The target is YbeY, a bacterial endoribonuclease involved in ribosomal RNA maturation. The site spans a helical stretch rich in basic side chains, neighbouring strands that carry both hydrophobic and acidic residues, and one loop arginine.

Target sequence: MSLSITKRTKKPLPRLSFESMKNKVLGKKYNLSLVFSGDTLMKRLNKKYRKKDYAPNVLSFPIDKEEGEIFISTSVAERESKKFAMSYKSFIGYLFIHGMLHLKGHRHGSKMNRMERELLKSFRLS

The binder is a 114-residue nanobody, numbered sequentially along the chain rather than by an antibody scheme.

Starting design: DVQLQESGGGLVQAGGSLRLSCAASGSFFIFKVKGWWRQAPGKEREFVARITIAGRTSLADSVKGRFTISIDSAENTLALQMNRLKPEDTAVYYCFARLRTEYWGQGTQVTVSS

Predicted starting complex, target first:
């Protein structure tokens, strides 16, 4: 299985085509682990790897050339989706796309923003 | 500053089992990759098994189906369960963990007699 999804929170996950999204962005041969977690774990990881003392909404970890892992905080995502006037489902989809683009080596900027918008449109997320 | 300490090595008959443990001075969960490598006499160090921060495991073909890697979060240890051991598994087994850099233990001898 090229996509593994692990839920470590009580909040329900949205019905998204995670595998289709992953295959579109990273390709079918890329091995991706997607973990939905709470704020405590996200804060610990962010402090250890990025030296920042807050719980981010998403973290991406390249493991190998064709292997990576994405962690998404459901609680941060729910709170922030309201700030961006997005549904919880669409915001989770955005965070997943954002994380995958980072795994491909893209950095924050106008090119990455355009790719995010195009992918959101293609999966009818807004 | 991360110190890794292996235990559980020893002498065992072919077909037997051993469980290796590795303790870290910090939490194993947060390491990006952690695992086991081994080195037989006169050979280069070779990969045995690893487990990632999300819990995805990978094992060398030579040990698939016989070895299992896991993290015991209660004991904060990385474990390697080795079943159906063969003389070819004889080696010094090294624990490793990767945060920003790689950390290695001192190694533990595993000897499998025929």
């Amino acid at each position: 299985m090229s996509l593994s999804i692990t839920k470590r929170t009580k909040k329900p996950l949205p019905r998204l085509s995670f595998e289709s999204m992953k295959n579109k962005v990273l390709g079918k041969k890329y091995n991706l682990s997607l973990v939905f977690s709470g704020d405590t774990l996200m804060k610990r990881l962010n402090k250890k790897y990025r030296k920042k003392d807050y719980a981010p909404n998403v973290l991406s970890f390249p493991i190998d050339k064709e292997e990576g892992e994405i962690f998404i905080s459901t609680s941060v995502a729910e709170r922030e989706s309201k700030k961006f006037a997005m549904s919880y489902k669409s915001f989770i989809g955005y965070l997943f796309i954002h994380g995958m683009l980072h795994l491909k080596g893209h950095r924050h900027g106008s090119k990455m923003n355009r790719m995010e918008r195009e992918l959101l449109k293609s999966f009818r997320l807004s | 500053d991360v110190q890794l300490q292996e235990s559980g090595g020893g002498l065992v008959q072919a077909g037997g089992s051993l469980r290796l443990s590795c303790a870290a001075s910090g939490s194993f969960f947060i390491f990006k990759v952690k695992g086991w490598w081994r080195q037989a006499p006169g050979k280069e160090r070779e990969f045995v098994a690893r487990i990632t921060i999300a819990g995805r495991t990978s094992l060398a073909d030579s040990v698939k189906g016989r070895f299992t890697i896991s993290i015991d979060s209660a004991e904060n240890t990385l474990a390697l369960q080795m079943n159906r051991l063969k003389p070819e598994d004889t080696a010094v087994y090294y624990c490793f963990a990767r945060l920003r850099t790689e950390y290695w233990g001192q190694g533990t001898q595993v000897t499998v007699s025929s």

All structures and binding outcomes here are model outputs, not measurements. Each step makes one or two swaps in the working design, the best binder predicted so far.

## Step 1: Position 56

The first swap is arginine 56 to leucine, in CDR2. The arginine lies against target Asn31, hydrogen-bonds to Ser33 and the Leu32 backbone, and forms a salt bridge with Glu67. Benchmarked against the working design, the variant ranks lower for predicted binding. The model finds no reliable pose, plausibly because leucine can supply neither the charge nor those hydrogen bonds. Arginine stays.

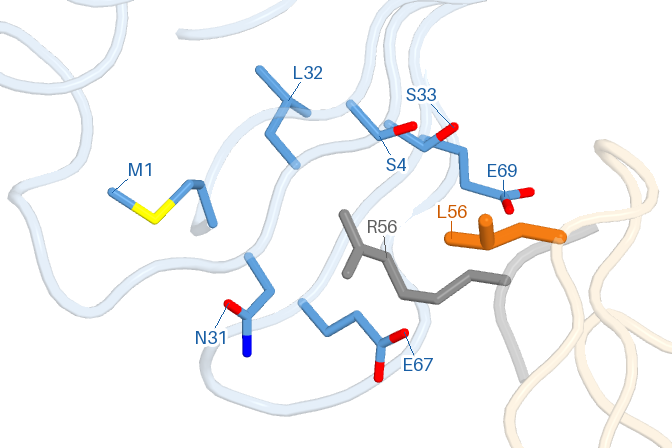
Arginine 56 to leucine near target Asn31, Leu32, Ser33 and Glu67, with the old side chain gray, the new one orange and target residues blue. Only one of the repeated predictions is pictured each time, with dashes for its possible hydrogen bonds; the text goes by what most predictions agree on, which may be fewer bonds.

## Step 2: Position 31

In CDR1, the swap is phenylalanine 31 to leucine. The ring only grazes target Tyr49. By the model's reckoning, the variant is a weaker binder than the working design. Its placement is uncertain, and so slight a contact does not explain the loss. Phenylalanine stays.

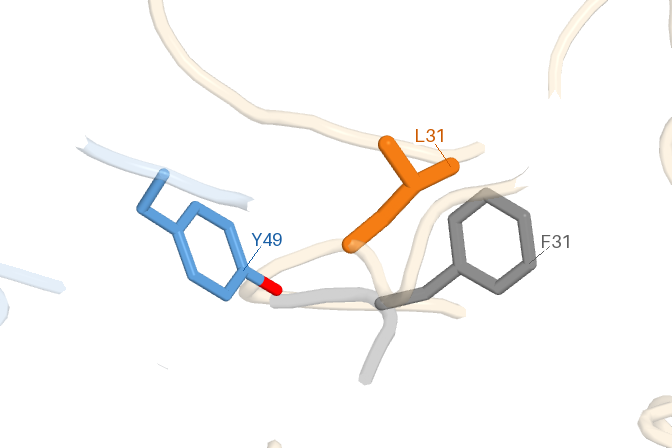
Phenylalanine 31 to leucine beside target Tyr49.

## Step 3: Position 30

Next comes isoleucine 30 to leucine, in CDR1. The isoleucine rests on target Lys48, and its backbone hydrogen-bonds to Tyr49. The predicted effect on binding is positive. Leucine keeps both contacts and also reaches target Arg44 and Leu45, so branching farther from the backbone seems to suit this helix. Elsewhere, binder Ala54 gains a backbone hydrogen bond to target Arg8, while binder Arg56 loses its salt bridge in this structure. Leu30 joins the working design.

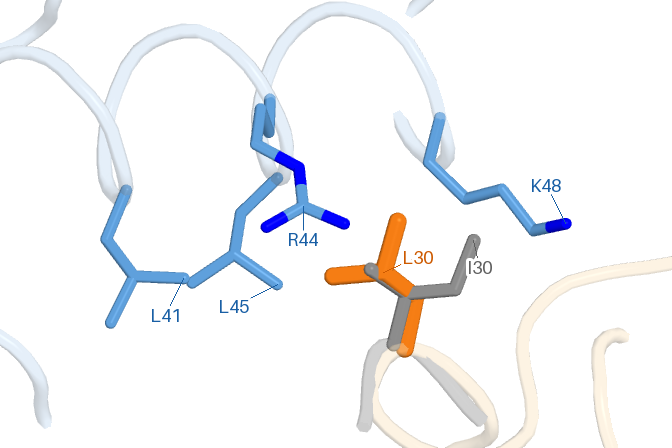
Isoleucine 30 to leucine among target Leu41, Arg44, Leu45 and Lys48.

## Step 4: Positions 29 and 52

This step pairs phenylalanine 29 to tryptophan, in CDR1, with threonine 52 to tryptophan, in CDR2. The phenylalanine leans on target Leu41, while the threonine touches and hydrogen-bonds to Glu69. According to the structural model, the pair greatly decreases binding. No dependable pose emerges. Added bulk or the loss of threonine's hydroxyl could be responsible, but the two swaps cannot be separated here. Both are dropped.

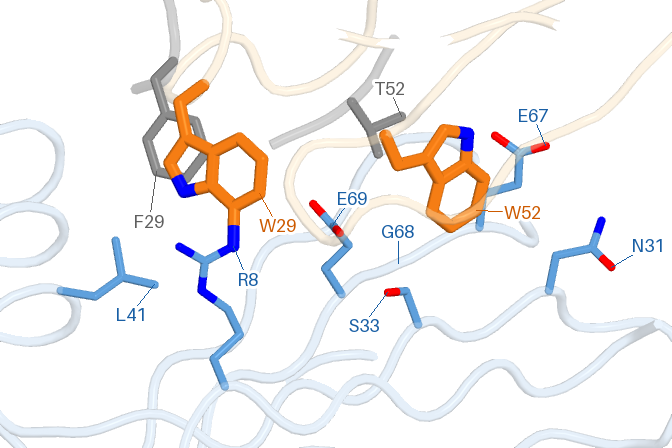
Phenylalanine 29 to tryptophan and threonine 52 to tryptophan, with target Arg8, Leu41, Glu67 and Glu69.

## Step 5: Positions 32 and 99

The swaps are lysine 32 to leucine, in CDR1, and leucine 99 to aspartate, in CDR3. The lysine lies against target Phe61 and Ile63, hydrogen-bonds to the Pro62 backbone, and bonds through its own backbone to Tyr49. Binder Leu99 sits on target Lys48 and Tyr49. Compared with the working design, the variant ranks far higher for predicted binding.

The new Leu32 keeps the backbone bond and nestles against target Tyr49 and Phe61. Asp99 forms a salt bridge with target Lys48 while still touching Tyr49. Binder Val33 and Ile53 lose contact with target Ile63 and Phe61, respectively. Each new side chain appears better matched to its neighbours, though this step cannot divide the credit. Both are carried forward.

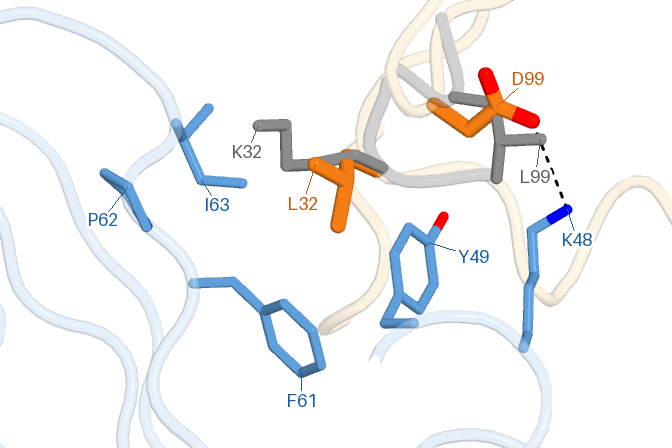
Lysine 32 to leucine and leucine 99 to aspartate, with target Lys48, Tyr49, Phe61, Pro62 and Ile63.

## Step 6: Position 98

In CDR3, the swap is arginine 98 to tyrosine. The arginine hydrogen-bonds to the backbone of target Ile63. The model reckons this variant a weaker binder than the working design. Tyrosine makes no lasting target contact, although binder Asp99 gains packing against target Lys48. Reaching that backbone probably takes a long, flexible hydrogen-bond donor. Arginine stays.

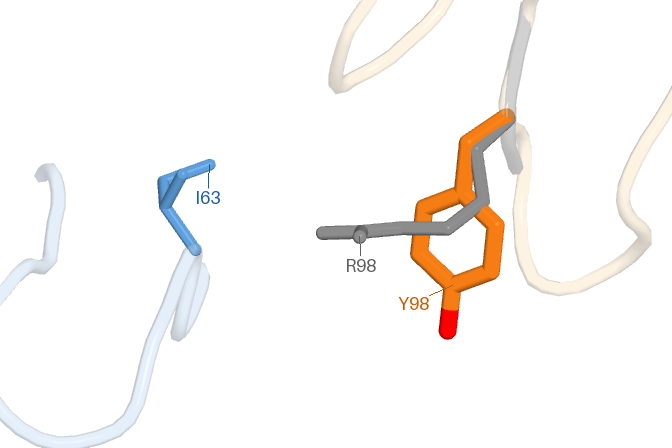
Arginine 98 to tyrosine near target Ile63.

## Step 7: Position 53

The next swap is isoleucine 53 to leucine, in CDR2. The isoleucine contacts target Leu45 and Phe71. The computed binding outlook is positive. Leucine holds both and recovers the contact with target Phe61, while binder Thr52 loses some packing on Glu69. Leucine's shape likely fills this hydrophobic patch more fully, and it enters the working design.

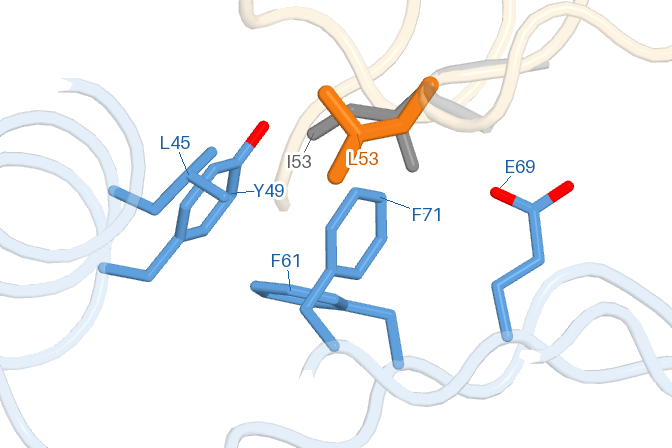
Isoleucine 53 to leucine among target Leu45, Phe61 and Phe71.

## Step 8: Position 29

Here the swap is phenylalanine 29 to serine, replacing the ring that rests on target Leu41. According to the structural model, binding is essentially unaffected. Serine merely brushes target Arg44, which suggests that the Leu41 contact contributes little. The working design keeps phenylalanine.

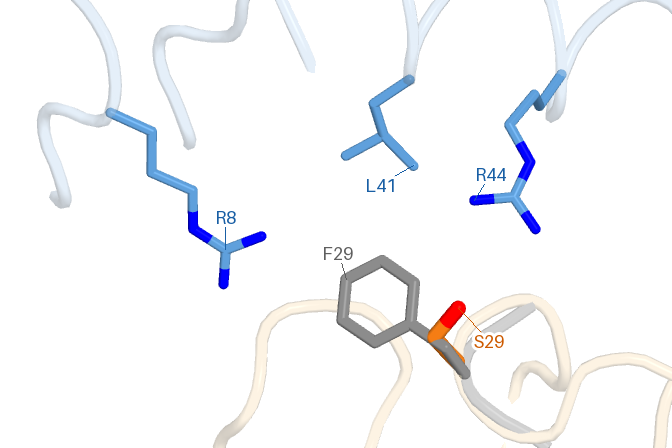
Phenylalanine 29 to serine near target Arg8, Leu41 and Arg44.

## Step 9: Positions 100 and 101

CDR3 takes arginine 100 to threonine and threonine 101 to asparagine. The arginine hydrogen-bonds to the backbone of target Tyr49, and the original threonine has no regular partner. Benchmarked against the working design, the variant ranks about equally for predicted binding. Thr100 only skims target Tyr49 and Asn101 stays clear, so the arginine's bond looks dispensable. Neither swap is kept.

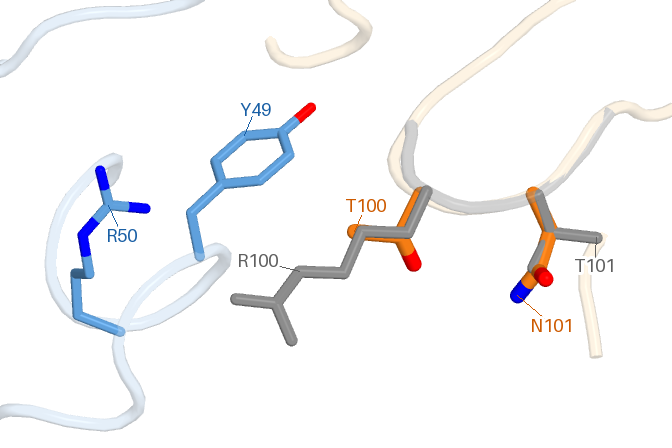
Arginine 100 to threonine and threonine 101 to asparagine, with target Tyr49 and Arg50.

## Step 10: Positions 53 and 54

CDR2 takes leucine 53 to methionine and alanine 54 to threonine. The leucine sits against target Leu45, Phe61 and Phe71. The alanine touches target Glu69, and its backbone hydrogen-bonds to Arg8 and Glu69. By the model's reckoning, the variant is a much weaker binder than the working design.

Methionine keeps leucine's partners. Threonine hydrogen-bonds to target Ser33 and Glu69 and presses on those two, Val35 and Phe71, but the Arg8 bond is gone. Crowding at 54 is one possible cause, and methionine's flexibility another. Both swaps are dropped.

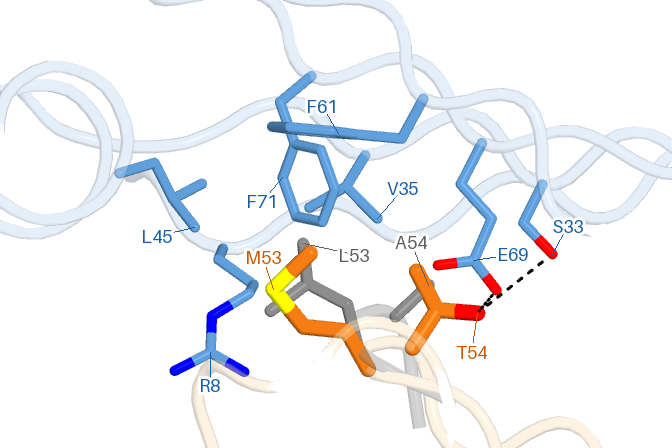
Leucine 53 to methionine and alanine 54 to threonine, with target Arg8, Ser33, Val35, Leu45, Phe61, Glu69 and Phe71.

## Step 11: Position 99

Aspartate 99 to leucine restores the starting residue. The aspartate pairs with target Lys48 and touches Tyr49. The predicted effect on binding is strongly negative. Leucine contacts both residues but cannot form the salt bridge. With this half of step 5 isolated, the negative charge looks like a major contributor. Aspartate stays.

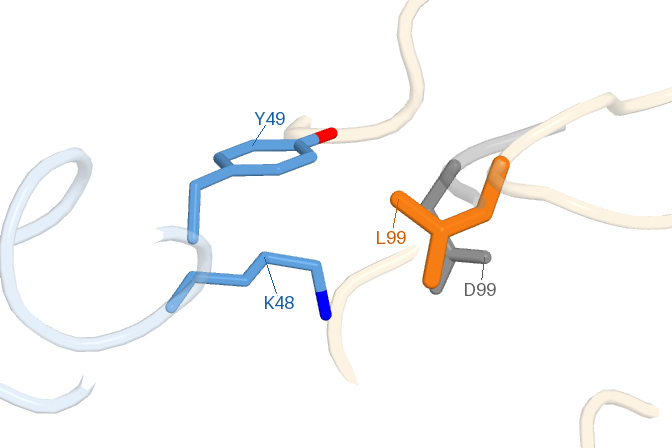
Aspartate 99 to leucine beside target Lys48 and Tyr49.

## Step 12: Position 101

Threonine 101 to asparagine now comes alone, at a position with no stable target contact. The structural model shows binding about unchanged. Asparagine finds no partner either, as fits a position outside the interface. Threonine stays.

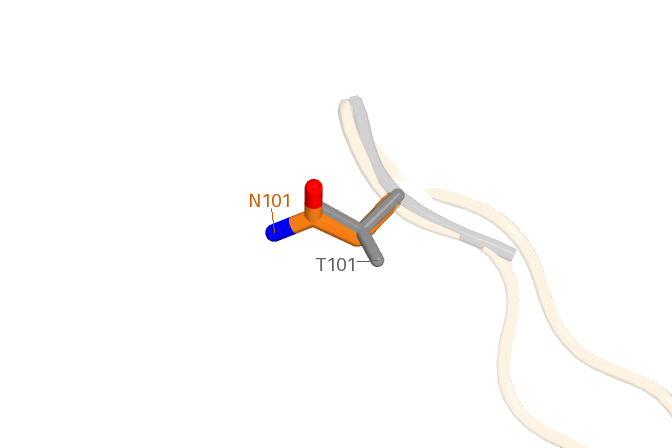
Threonine 101 to asparagine, with no target residue close enough to draw.

## Step 13: Positions 29 and 100

This step combines phenylalanine 29 to serine with arginine 100 to threonine. The old side chains touch target Leu41 and the Tyr49 backbone, respectively. Set against the working design, the variant ranks about level for predicted binding. Serine grazes target Arg44 and threonine holds no contact, so both original interactions appear expendable even together. Neither swap is adopted.

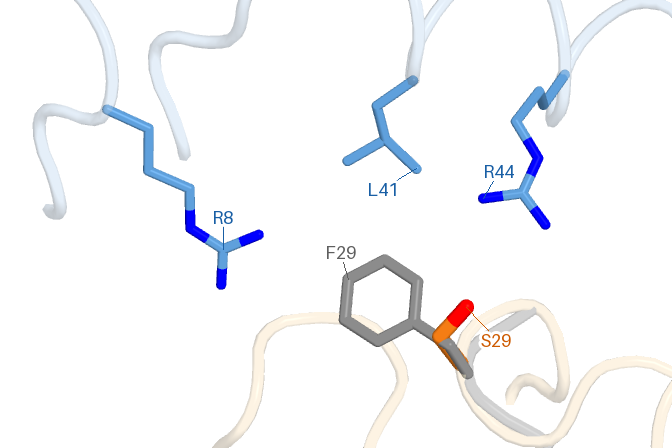
Phenylalanine 29 to serine with target Arg8, Leu41 and Arg44.

## Step 14: Positions 31 and 101

The swaps are phenylalanine 31 to methionine and threonine 101 to asparagine. The ring brushes target Lys48 and Tyr49, while the threonine lacks a partner. By the model's reckoning, the variant binds about as well as the working design. Both new residues behave like the old ones. Binder Phe29 and Arg100 lose their contacts with target Leu41 and Tyr49, again suggesting that these are minor. The working design stands.

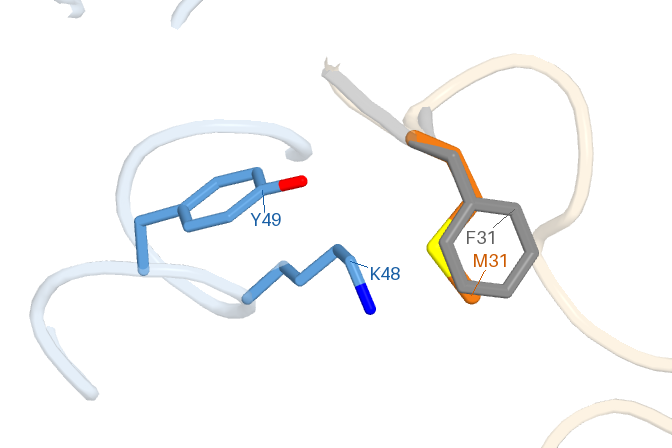
Phenylalanine 31 to methionine beside target Lys48 and Tyr49.

## Step 15: Positions 31 and 58

Phenylalanine 31 to methionine now accompanies serine 58 to threonine, in CDR2. The ring skims target Lys48 and Tyr49, and the serine has no consistent contact. The computed binding outlook is neutral. Methionine skims the same pair and threonine stays off the target. Binder Ser27 gains a hydrogen bond to target Lys48, binder Ala54 reaches target Phe71, and binder Phe29 leaves target Leu41. These shifts apparently amount to little, and neither swap is kept.

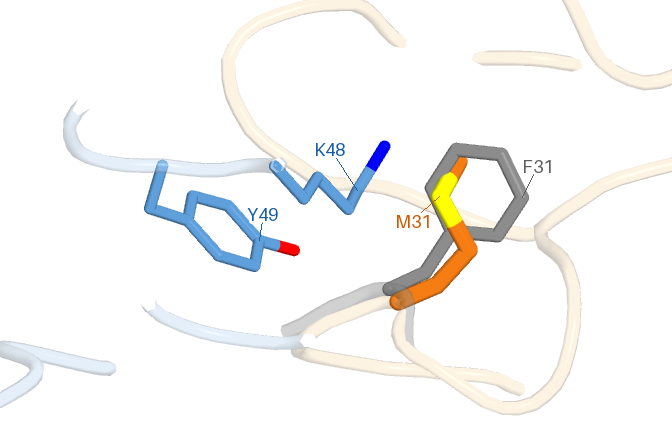
Phenylalanine 31 to methionine with target Lys48 and Tyr49.

## Step 16: Position 31

Phenylalanine 31 to methionine is tested alone, replacing the ring's light touch on target Lys48 and Tyr49. According to the structural model, the swap leaves binding much as it was. Methionine touches them just as lightly, so an aromatic ring seems unnecessary. The contacts do not explain why leucine fared worse in the earlier design of step 2. Phenylalanine stays.

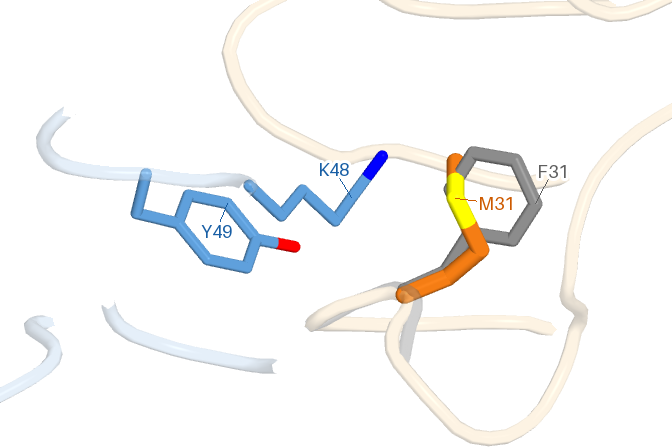
Phenylalanine 31 to methionine near target Lys48 and Tyr49.

## Step 17: Position 32

Leucine 32 to lysine restores another starting residue. The leucine lies against target Tyr49 and Phe61. Benchmarked against the working design, the variant ranks lower for predicted binding. Lysine touches both rings, bonds through its backbone to Tyr49 and hydrogen-bonds to the target's Pro62 backbone, while binder Phe31 settles on target Lys48. These additions probably fail to repay the cost of partly burying a charge among aromatic rings. Both swaps from step 5 therefore appear to contribute, and leucine stays.

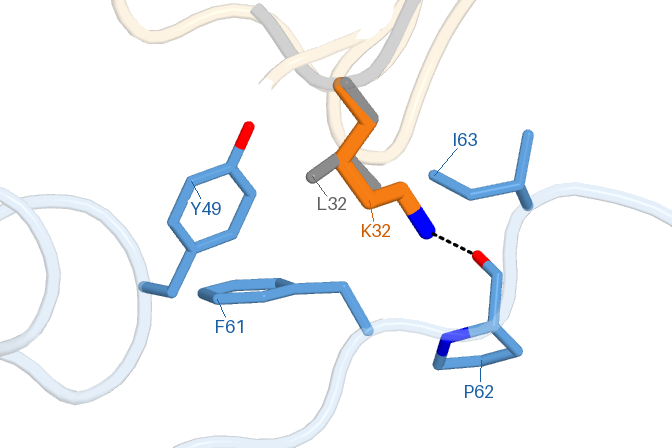
Leucine 32 to lysine among target Tyr49, Phe61, Pro62 and Ile63.

## Step 18: Position 54

The swap is alanine 54 to tyrosine. The alanine sits against target Glu69, with its backbone bonded to Arg8 and Glu69. The model reckons the variant a far weaker binder than the working design. Tyrosine hydrogen-bonds to target Thr6, spreads over Thr6, Ser33, Val35 and Glu69, and keeps the Glu69 backbone bond. As with threonine in step 10, the Arg8 bond disappears, suggesting that larger side chains push the loop out of position. Alanine stays.

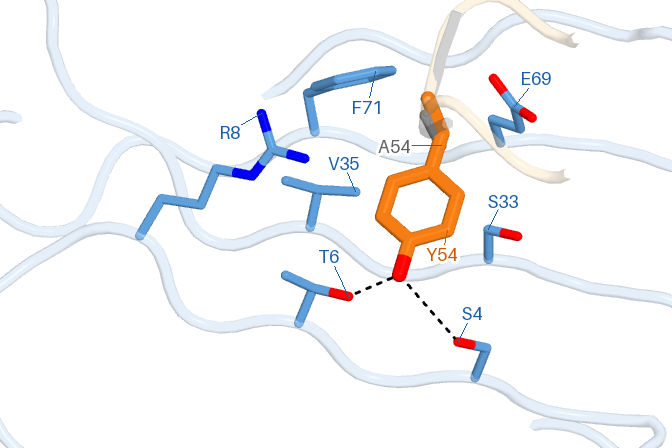
Alanine 54 to tyrosine among target Thr6, Arg8, Ser33, Val35 and Glu69.

## Step 19: Position 52

Here the swap is threonine 52 to tyrosine. The threonine hydrogen-bonds to target Glu69. The predicted effect on binding is negative. Tyrosine gives up that bond to lie on target Ile63 and Glu67, and binder Arg50 loses its salt bridge with Glu67. A large ring probably disrupts this polar network, which would also fit the tryptophan result in step 4. Threonine stays.

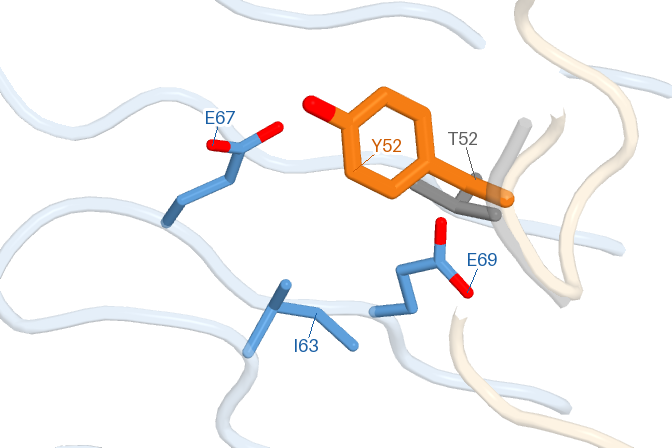
Threonine 52 to tyrosine near target Ile63, Glu67 and Glu69.

## The resulting design

The best design is the one reached in step 7, with Leu30, Leu32, Leu53 and Asp99 replacing the starting residues. Its predicted binding is far better than the start's, and its interface is modelled with confidence.

Final design: DVQLQESGGGLVQAGGSLRLSCAASGSFFLFLVKGWWRQAPGKEREFVARITLAGRTSLADSVKGRFTISIDSAENTLALQMNRLKPEDTAVYYCFARDRTEYWGQGTQVTVSS

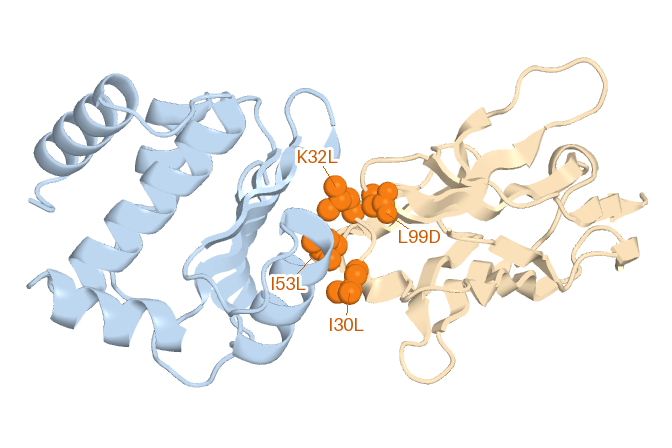
The whole final complex, with the target pale blue, the binder pale orange and the side chains that differ from the start as orange spheres.

## What this target wants

The predictions favor leucine at three binder positions: 30 along target Arg44, Leu45 and Lys48; 32 against target Tyr49 and Phe61; and 53 on target Leu45, Phe61 and Phe71. They strongly favor aspartate at 99, opposite target Lys48.

Along the strands, the modelled interface relies on polar contacts. Binder Arg50 and Arg56 pair with target Glu67, though Arg50 was never swapped, and binder Arg98 reaches the target's Ile63 backbone. Small residues are favored at 52 and 54: threonine to hydrogen-bond with target Glu69, and alanine to let the backbone meet target Arg8 and Glu69.

Binder positions 29, 58, 100 and 101 tolerate the small polar replacements tried, with no predicted gain, and 31 accepts methionine although leucine fared worse. The predictions argue against bulk at 52 or 54, lysine at 32, and replacing Arg56, Arg98 or Asp99 with the uncharged residues tried. Extra contacts alone are a poor guide here, since several variants add them and still lose predicted binding.